# Design review: a nanobody against ribosomal protein eL30

The surface this nanobody covers on eL30, a large ribosomal subunit protein from Euryarchaeota, consists mostly of loops, bordered by helix and strand. It offers nonpolar side chains, exposed backbone and some lysines.

Target sequence: MDVNREIKRTVDTGKVILGTNKSINSLKTGNAKMIIYTQNCPKSIKEDILYYSKISSIPILEFGGTSLELGTVCGKPFLVSVMAVMSPGESNILSGGKVYGN

Starting nanobody: QVQLQESGGGLVQAGGSLRLSCTVSGRSISDSALGWFRQAAGKGREFVAAMSWLTGLTYHTDSVKGRFTISKDSAKNTMYLQMNSLKPEDTAVYYCAHHNPDSGGYDEDDYVNWGQGTQVTVSS

In silico complex, binder last:
Amino acid sequence: MDVNREIKRTVDTGKVILGTNKSINSLKTGNAKMIIYTQNCPKSIKEDILYYSKISSIPILEFGGTSLELGTVCGKPFLVSVMAVMSPGESNILSGGKVYGN
Amino acid sequence: QVQLQESGGGLVQAGGSLRLSCTVSGRSISDSALGWFRQAAGKGREFVAAMSWLTGLTYHTDSVKGRFTISKDSAKNTMYLQMNSLKPEDTAVYYCAHHNPDSGGYDEDDYVNWGQGTQVTVSS
């Protein structure tokens, strides 16, 4: 899977939430289908994502780059540290995720 | 810590042009995502355009697309808004602001460290 291509396809053909606070809220409420976060995401944010992903059984994917790179992949003129996939559209992004848990 | 200063506003006839400047001080602009907003009298601030300093990606709201161009001069730590084909409805105070790195969108709440604003008045 080319993760960058599938993220771009998700943004173009699906439904996403961009930004740390809104994305984590969608995880907390169980509405997100997946959370994607960057390698340079702060440790406390990663811990929250792992905790709520386990509780909600929502898959997560660590993006192999920085928030600047993820913002660029999304085609946005701002940084993206965390994003939520609400609908994959035509992408295969959901097959790249891991559910944290037993 | 980051300060933004707008300049270049004024009075111009409809169809005319102005170039606004937003000078960034206090720290390096190289990791900045910046935006332009405007506020007409009695209204809220509305998004106009945004730029990522490093990547050069830009986005313009539909009402200004094709007429306004956002750009930068890294040597001067300055972002510009070139406004062409101005209309009376472009009359507003124009602000620049820094995108909150924890946010994702073009709403007023997604931006911080606002400048003081510069008045643009377009007469018919």

All structures and binding effects described here are computed, and none has been measured. Numbering runs sequentially along each chain, without an antibody scheme. Changes are always in the nanobody, and each variant is compared with the parent sequence, the best design up to that point.

At the start, CDR2 lies against target L68, T72, G75 and P77. Nanobody A33, H99 and Y106 gather around target F78, while D102 makes a backbone hydrogen bond with target T20.

## CDR1 and CDR2 near target L68

D31V/L54Y replaces a CDR1 aspartate that has no steady contact and a CDR2 leucine resting on target L68. Predicted affinity is higher, and this becomes the parent sequence. Neither new residue holds a contact, so the contacts do not explain the gain.

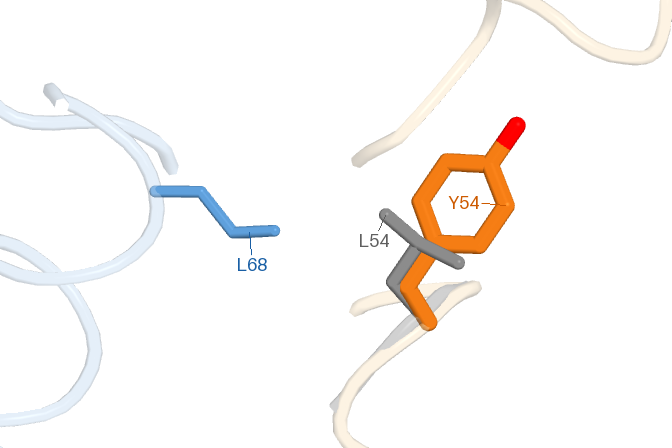
L54Y beside target L68, with the old side chain gray, the new one orange and the target blue. Each close-up shows one of several predicted models, with close polar atoms joined by dashes; the text follows the consensus of the predictions, so the two can differ.

S30G/V31D alters two CDR1 residues without lasting target contacts, restoring the aspartate. The variant comes out behind in the prediction. D31 grazes target L68 and L79, where a charge may be poorly suited to the nonpolar surroundings.

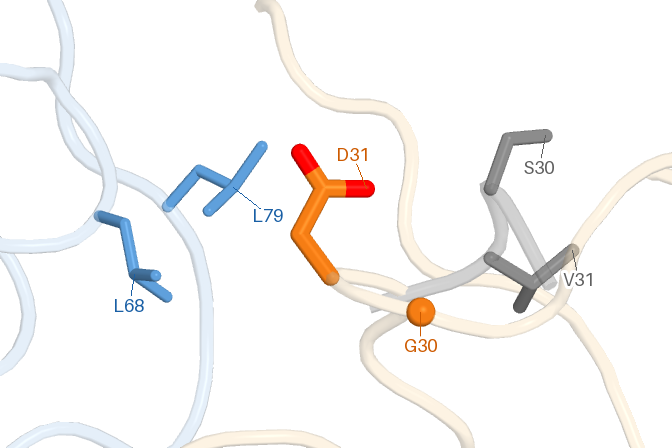
S30G/V31D near target L68 and L79, with the old binder overlaid on the new pose.

## Around target P77 and F78

S32L/H99G changes a serine that brushes target L79 and the CDR3 histidine lying against target F78. Predicted affinity is far lower, and no reliable pose emerges. Glycine removes a ring from beside F78, a plausible cost, though the larger residue at 32 may contribute.

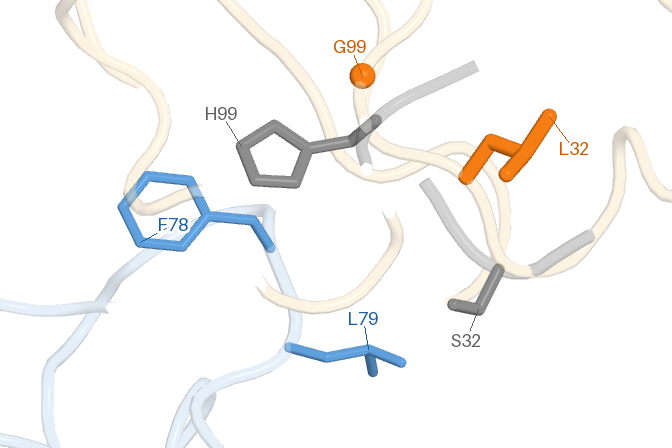
S32L/H99G with target F78 and L79.

In T58S/Y106N/D107L, the threonine lightly touches target P77, the tyrosine covers P77 and F78, and the aspartate has no steady partner. The combination is computed to be strongly unfavorable. The nanobody cannot be placed with confidence, perhaps because asparagine lacks the tyrosine's broad aromatic face.

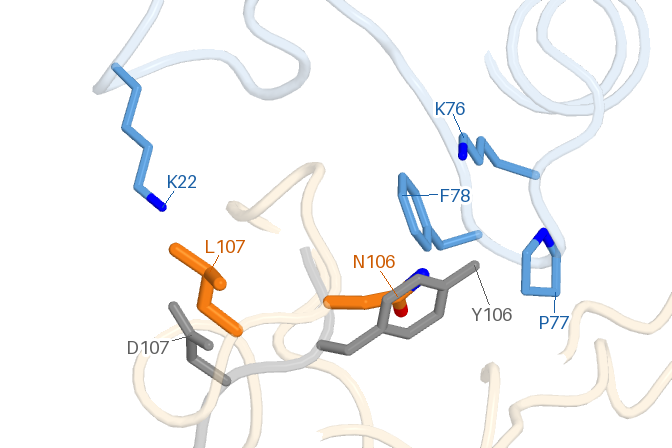
Y106N/D107L with target K22, K76, P77 and F78.

S52F/L57M/Y106F changes three residues that meet target P77; L57 also reaches target G75, and Y106 target F78. This variant falls far behind in the prediction, with its pose unresolved. Phenylalanine in place of a small, closely packed serine could crowd the proline.

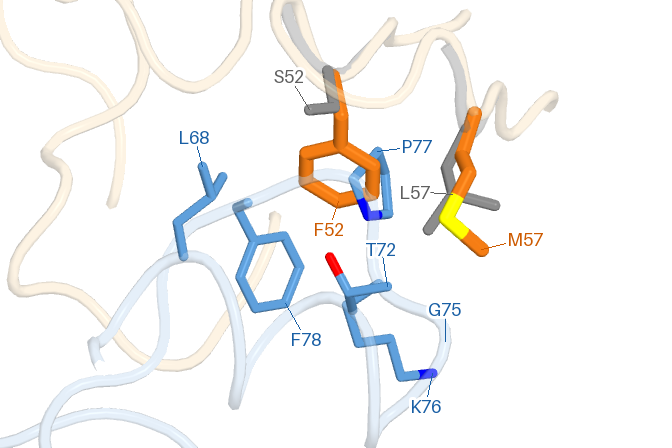
S52F/L57M overlaid on the earlier pose, near target L68, T72 and G75 through F78.

S52I/H99L puts branched hydrocarbons in place of the serine on target P77 and the histidine on target F78. Predicted affinity is much lower, and the binding geometry is uncertain. Shape may matter more here than added hydrophobicity.

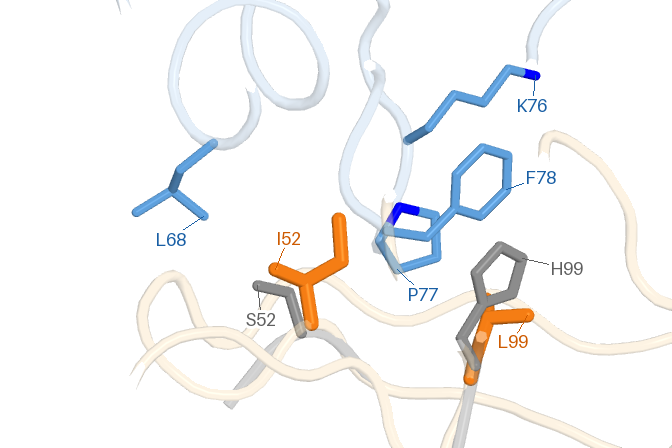
S52I/H99L overlaid on the earlier pose, with target L68, K76, P77 and F78.

## The CDR3 flank and the CDR2 tip

G104R/D107R replaces a glycine that skims target L18, G19 and F78, and an aspartate without a stable contact. The pair is computed to be highly unfavorable, leaving no dependable model of the complex. Arginine may not fit at 104, and extra positive charge may be unwelcome near the target's lysines.

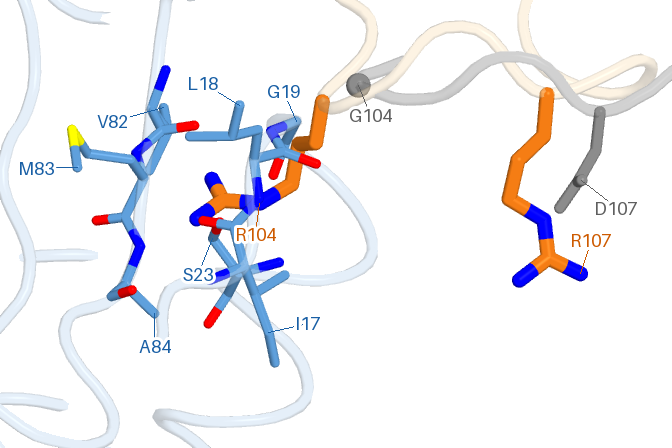
G104R/D107R overlaid on the earlier pose, near target L18, G19, S23 and V82.

S30G/Y54A shrinks two residues, neither in steady contact with the target. The variant comes out ahead in the prediction, and both changes are carried forward. A54 now sits against target L68, suggesting that a methyl group fits where tyrosine does not settle. G30 makes no lasting contact, but its acceptance here points to the aspartate as the likelier problem in S30G/V31D.

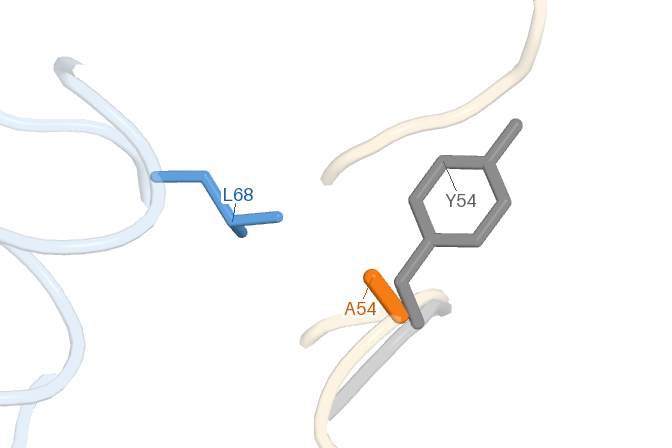
Y54A beside target L68.

G104S/D110V changes the glycine near target L18, G19 and F78, along with an aspartate just reaching target K22. Predicted affinity is far lower, with no convincing placement. Position 104 may need glycine's size or flexibility, or the lost charge beside K22 may matter.

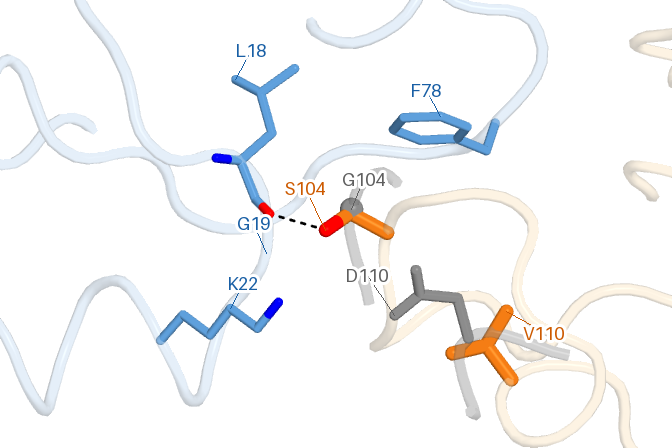
G104S/D110V with target L18, G19, K22 and F78.

## Across the target loop toward T20 and K22

In S32L/L57F/H99L, the serine has no steady contact, L57 lies across target T72, G75 and P77, and H99 meets target F78. The variant lands far behind in the prediction and has no trustworthy pose. Two packing residues change shape together, so either could be responsible, as could the added leucine at 32.

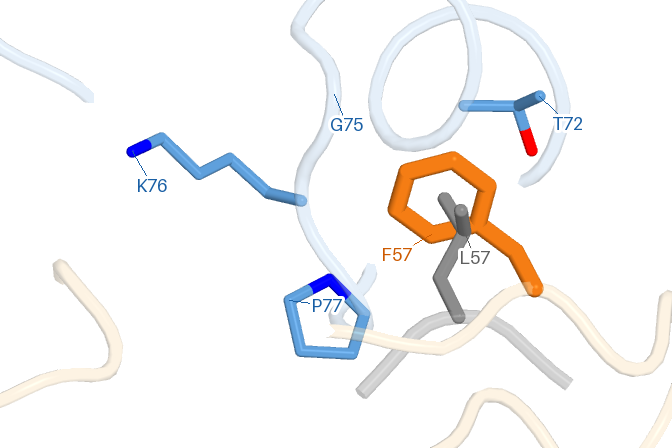
L57F with target T72, G75, K76 and P77.

G105K/D107R replaces residues in slight contact with target F78 and K22, respectively. It is computed to be very unfavorable, and the complex is poorly defined. Repulsion from K22 is a reasonable inference, since an acid is lost and two bases are added.

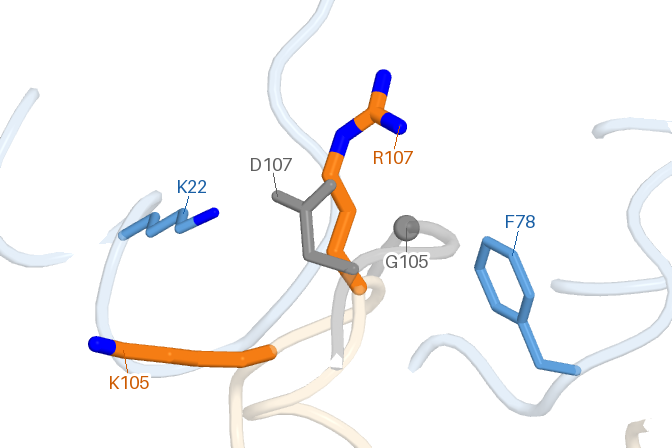
G105K/D107R overlaid on the earlier pose, with target K22 and F78.

D102N/S103K alters the aspartate whose backbone bonds to target T20 and a serine that grazes target L18, G19, F78 and L79. Predicted affinity is lower. N102 keeps the backbone bond and rests against T20, while K103 keeps the light contacts and adds target N21. No lost contact explains the result, although the shift toward positive charge might.

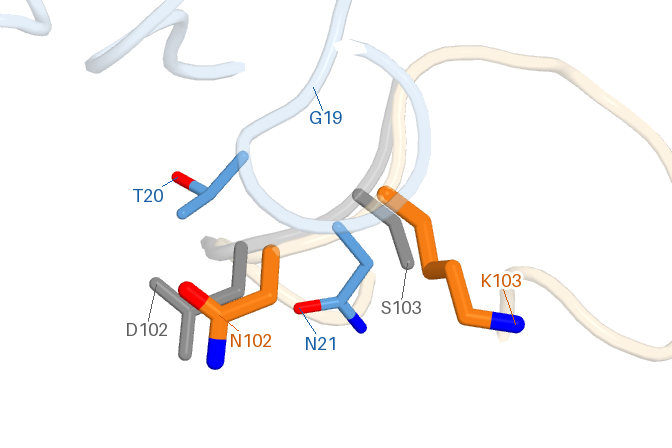
D102N/S103K with target G19, T20 and N21.

## The side chains enclosing target K76 to F78

S32G/S52L/Y59W changes a serine with no steady partner, the serine against target P77 and a tyrosine that brushes the same proline. The prediction puts it far behind, without a reliable pose. Like the earlier enlargements of S52, it suggests limited room, though none tests that position alone.

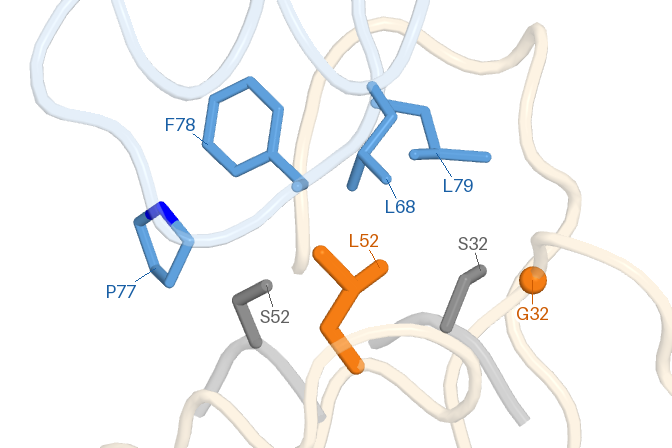
S32G/S52L with target L68, P77, F78 and L79.

H99W/G105I enlarges two neighbors of target F78, the histidine in close contact and the glycine in slight contact. Predicted affinity is much lower, and the nanobody's position is uncertain. The added bulk may fill space that F78 needs.

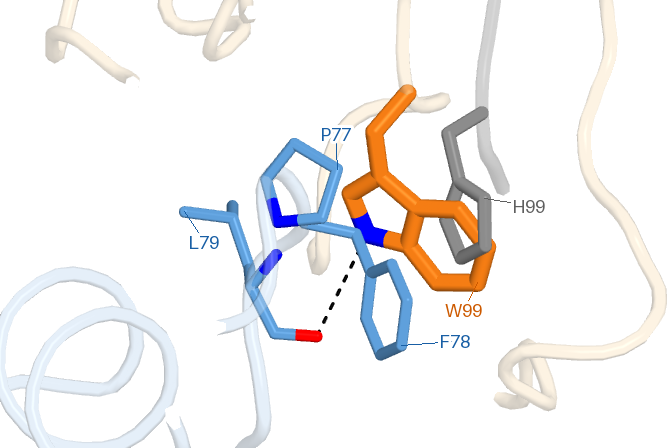
H99W with target P77, F78 and L79.

A50S/Y106F adds a hydroxyl to an alanine just touching target P77 and removes one from the tyrosine on P77 and F78. The pair is computed to be unfavorable. Both positions keep their contacts. Nanobody L57 and Y59 also gain packing against target K76 and P77, respectively, and G104 gains a backbone hydrogen bond to target L18. The contacts therefore do not explain the loss; the tyrosine hydroxyl may be useful, or a polar group at 50 costly.

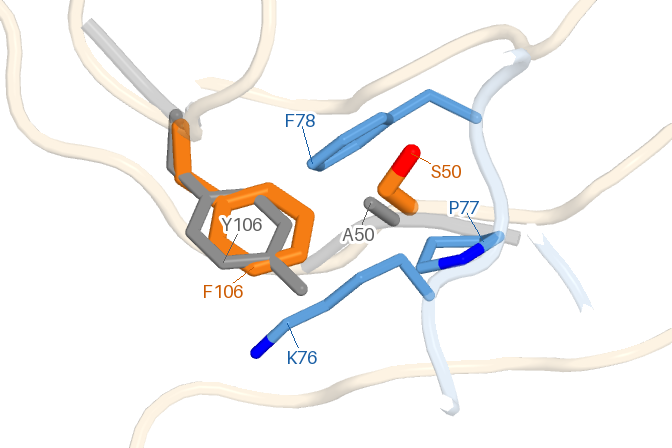
A50S/Y106F with target K76, P77 and F78.

Y59F/Y106W/D107E makes conservative changes to a tyrosine grazing target P77, the tyrosine covering P77 and F78, and an aspartate grazing target K22. It comes out far behind in the prediction, with no clear binding mode. Keeping aromatic character and charge is apparently insufficient, possibly because tryptophan is too large.

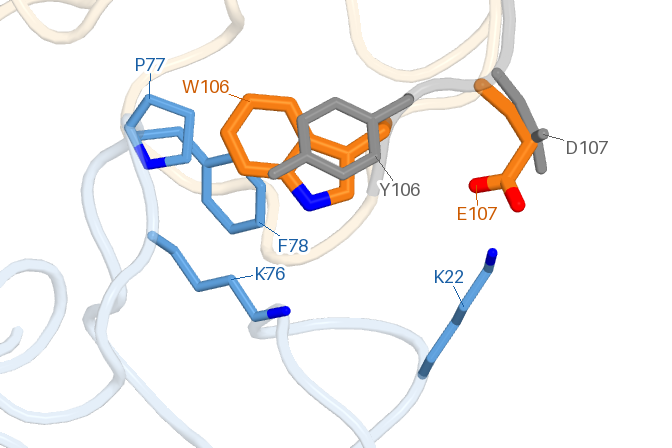
Y106W/D107E overlaid on the earlier pose, with target K22, K76, P77 and F78.

V31M/T58N/G105D replaces a valine without steady contact, a threonine brushing target P77 and a glycine brushing target F78. Predicted affinity is higher, making this the parent sequence. M31 lightly touches target L68 and L79, N58 still brushes P77, and D105 settles against F78. Nanobody A33 gains packing on P77 and A50 on F78, while L57 gains target K76, and both L57 and Y106 lose their packing on P77. Closer enclosure of F78 or extra negative charge near the lysines could help, but no single change can be credited.

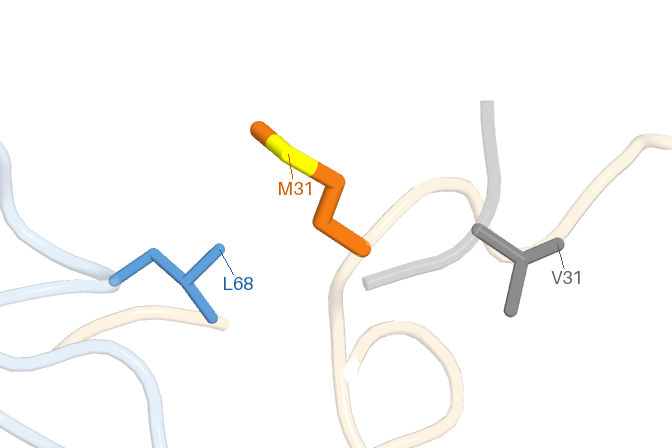
V31M beside target L68.

H99V/N100R/Y106D changes the histidine on target F78, an asparagine with no stable contact, and the tyrosine that now lies against target K76 and F78 and hydrogen bonds to K76. This is computed to be strongly unfavorable, and no credible pose results. Removing both rings from around F78 is a likely cause.

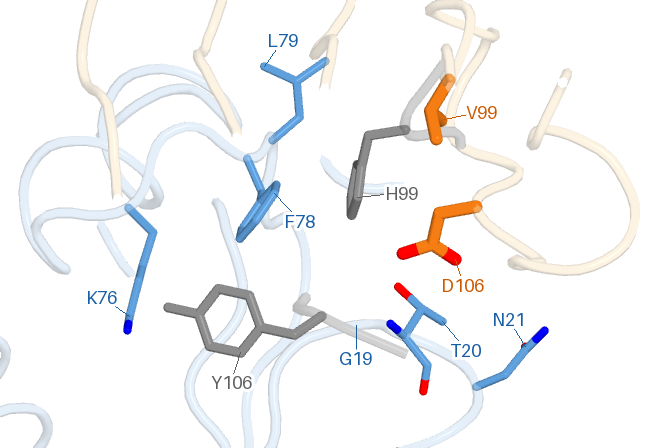
H99V/Y106D overlaid on the earlier pose, near target T20, K76, F78 and L79.

## The whole interface

The best design carries S30G/D31M/L54A/T58N/G105D relative to the start. Its predicted affinity is far higher, and its interface is modelled with confidence.

Final nanobody: QVQLQESGGGLVQAGGSLRLSCTVSGRSIGMSALGWFRQAAGKGREFVAAMSWATGLNYHTDSVKGRFTISKDSAKNTMYLQMNSLKPEDTAVYYCAHHNPDSGDYDEDDYVNWGQGTQVTVSS

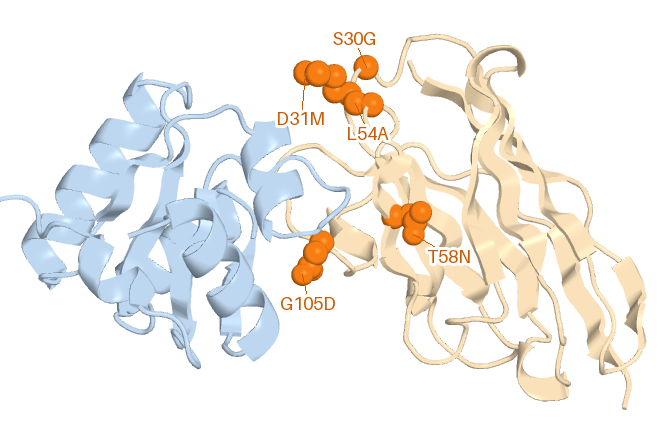
The final complex, with the target pale blue, the nanobody pale orange and side chains that differ from the start as orange spheres.

The predictions favor a close fit around target P77 and F78, built from small nanobody side chains at A33, A50 and S52, rings at Y59, H99 and Y106, and D105 alongside. Nanobody L57 covers target G75 and K76, and P101 meets target L79. Beside target L68, they favor the compact A54 next to T55, and apparently a nonpolar residue at 31.

On the polar side, the predictions favor an acidic CDR3 that keeps G104. Nanobody D102 hydrogen bonds with target T20 and the backbone of L79, S81 and V82, while D107 and D110 form salt bridges with target K22.

The changes to avoid are enlarging S52, replacing H99 or Y106, and adding positive charge to CDR3. Every variant containing one of these comes out behind in the prediction, although each is tested only alongside other changes.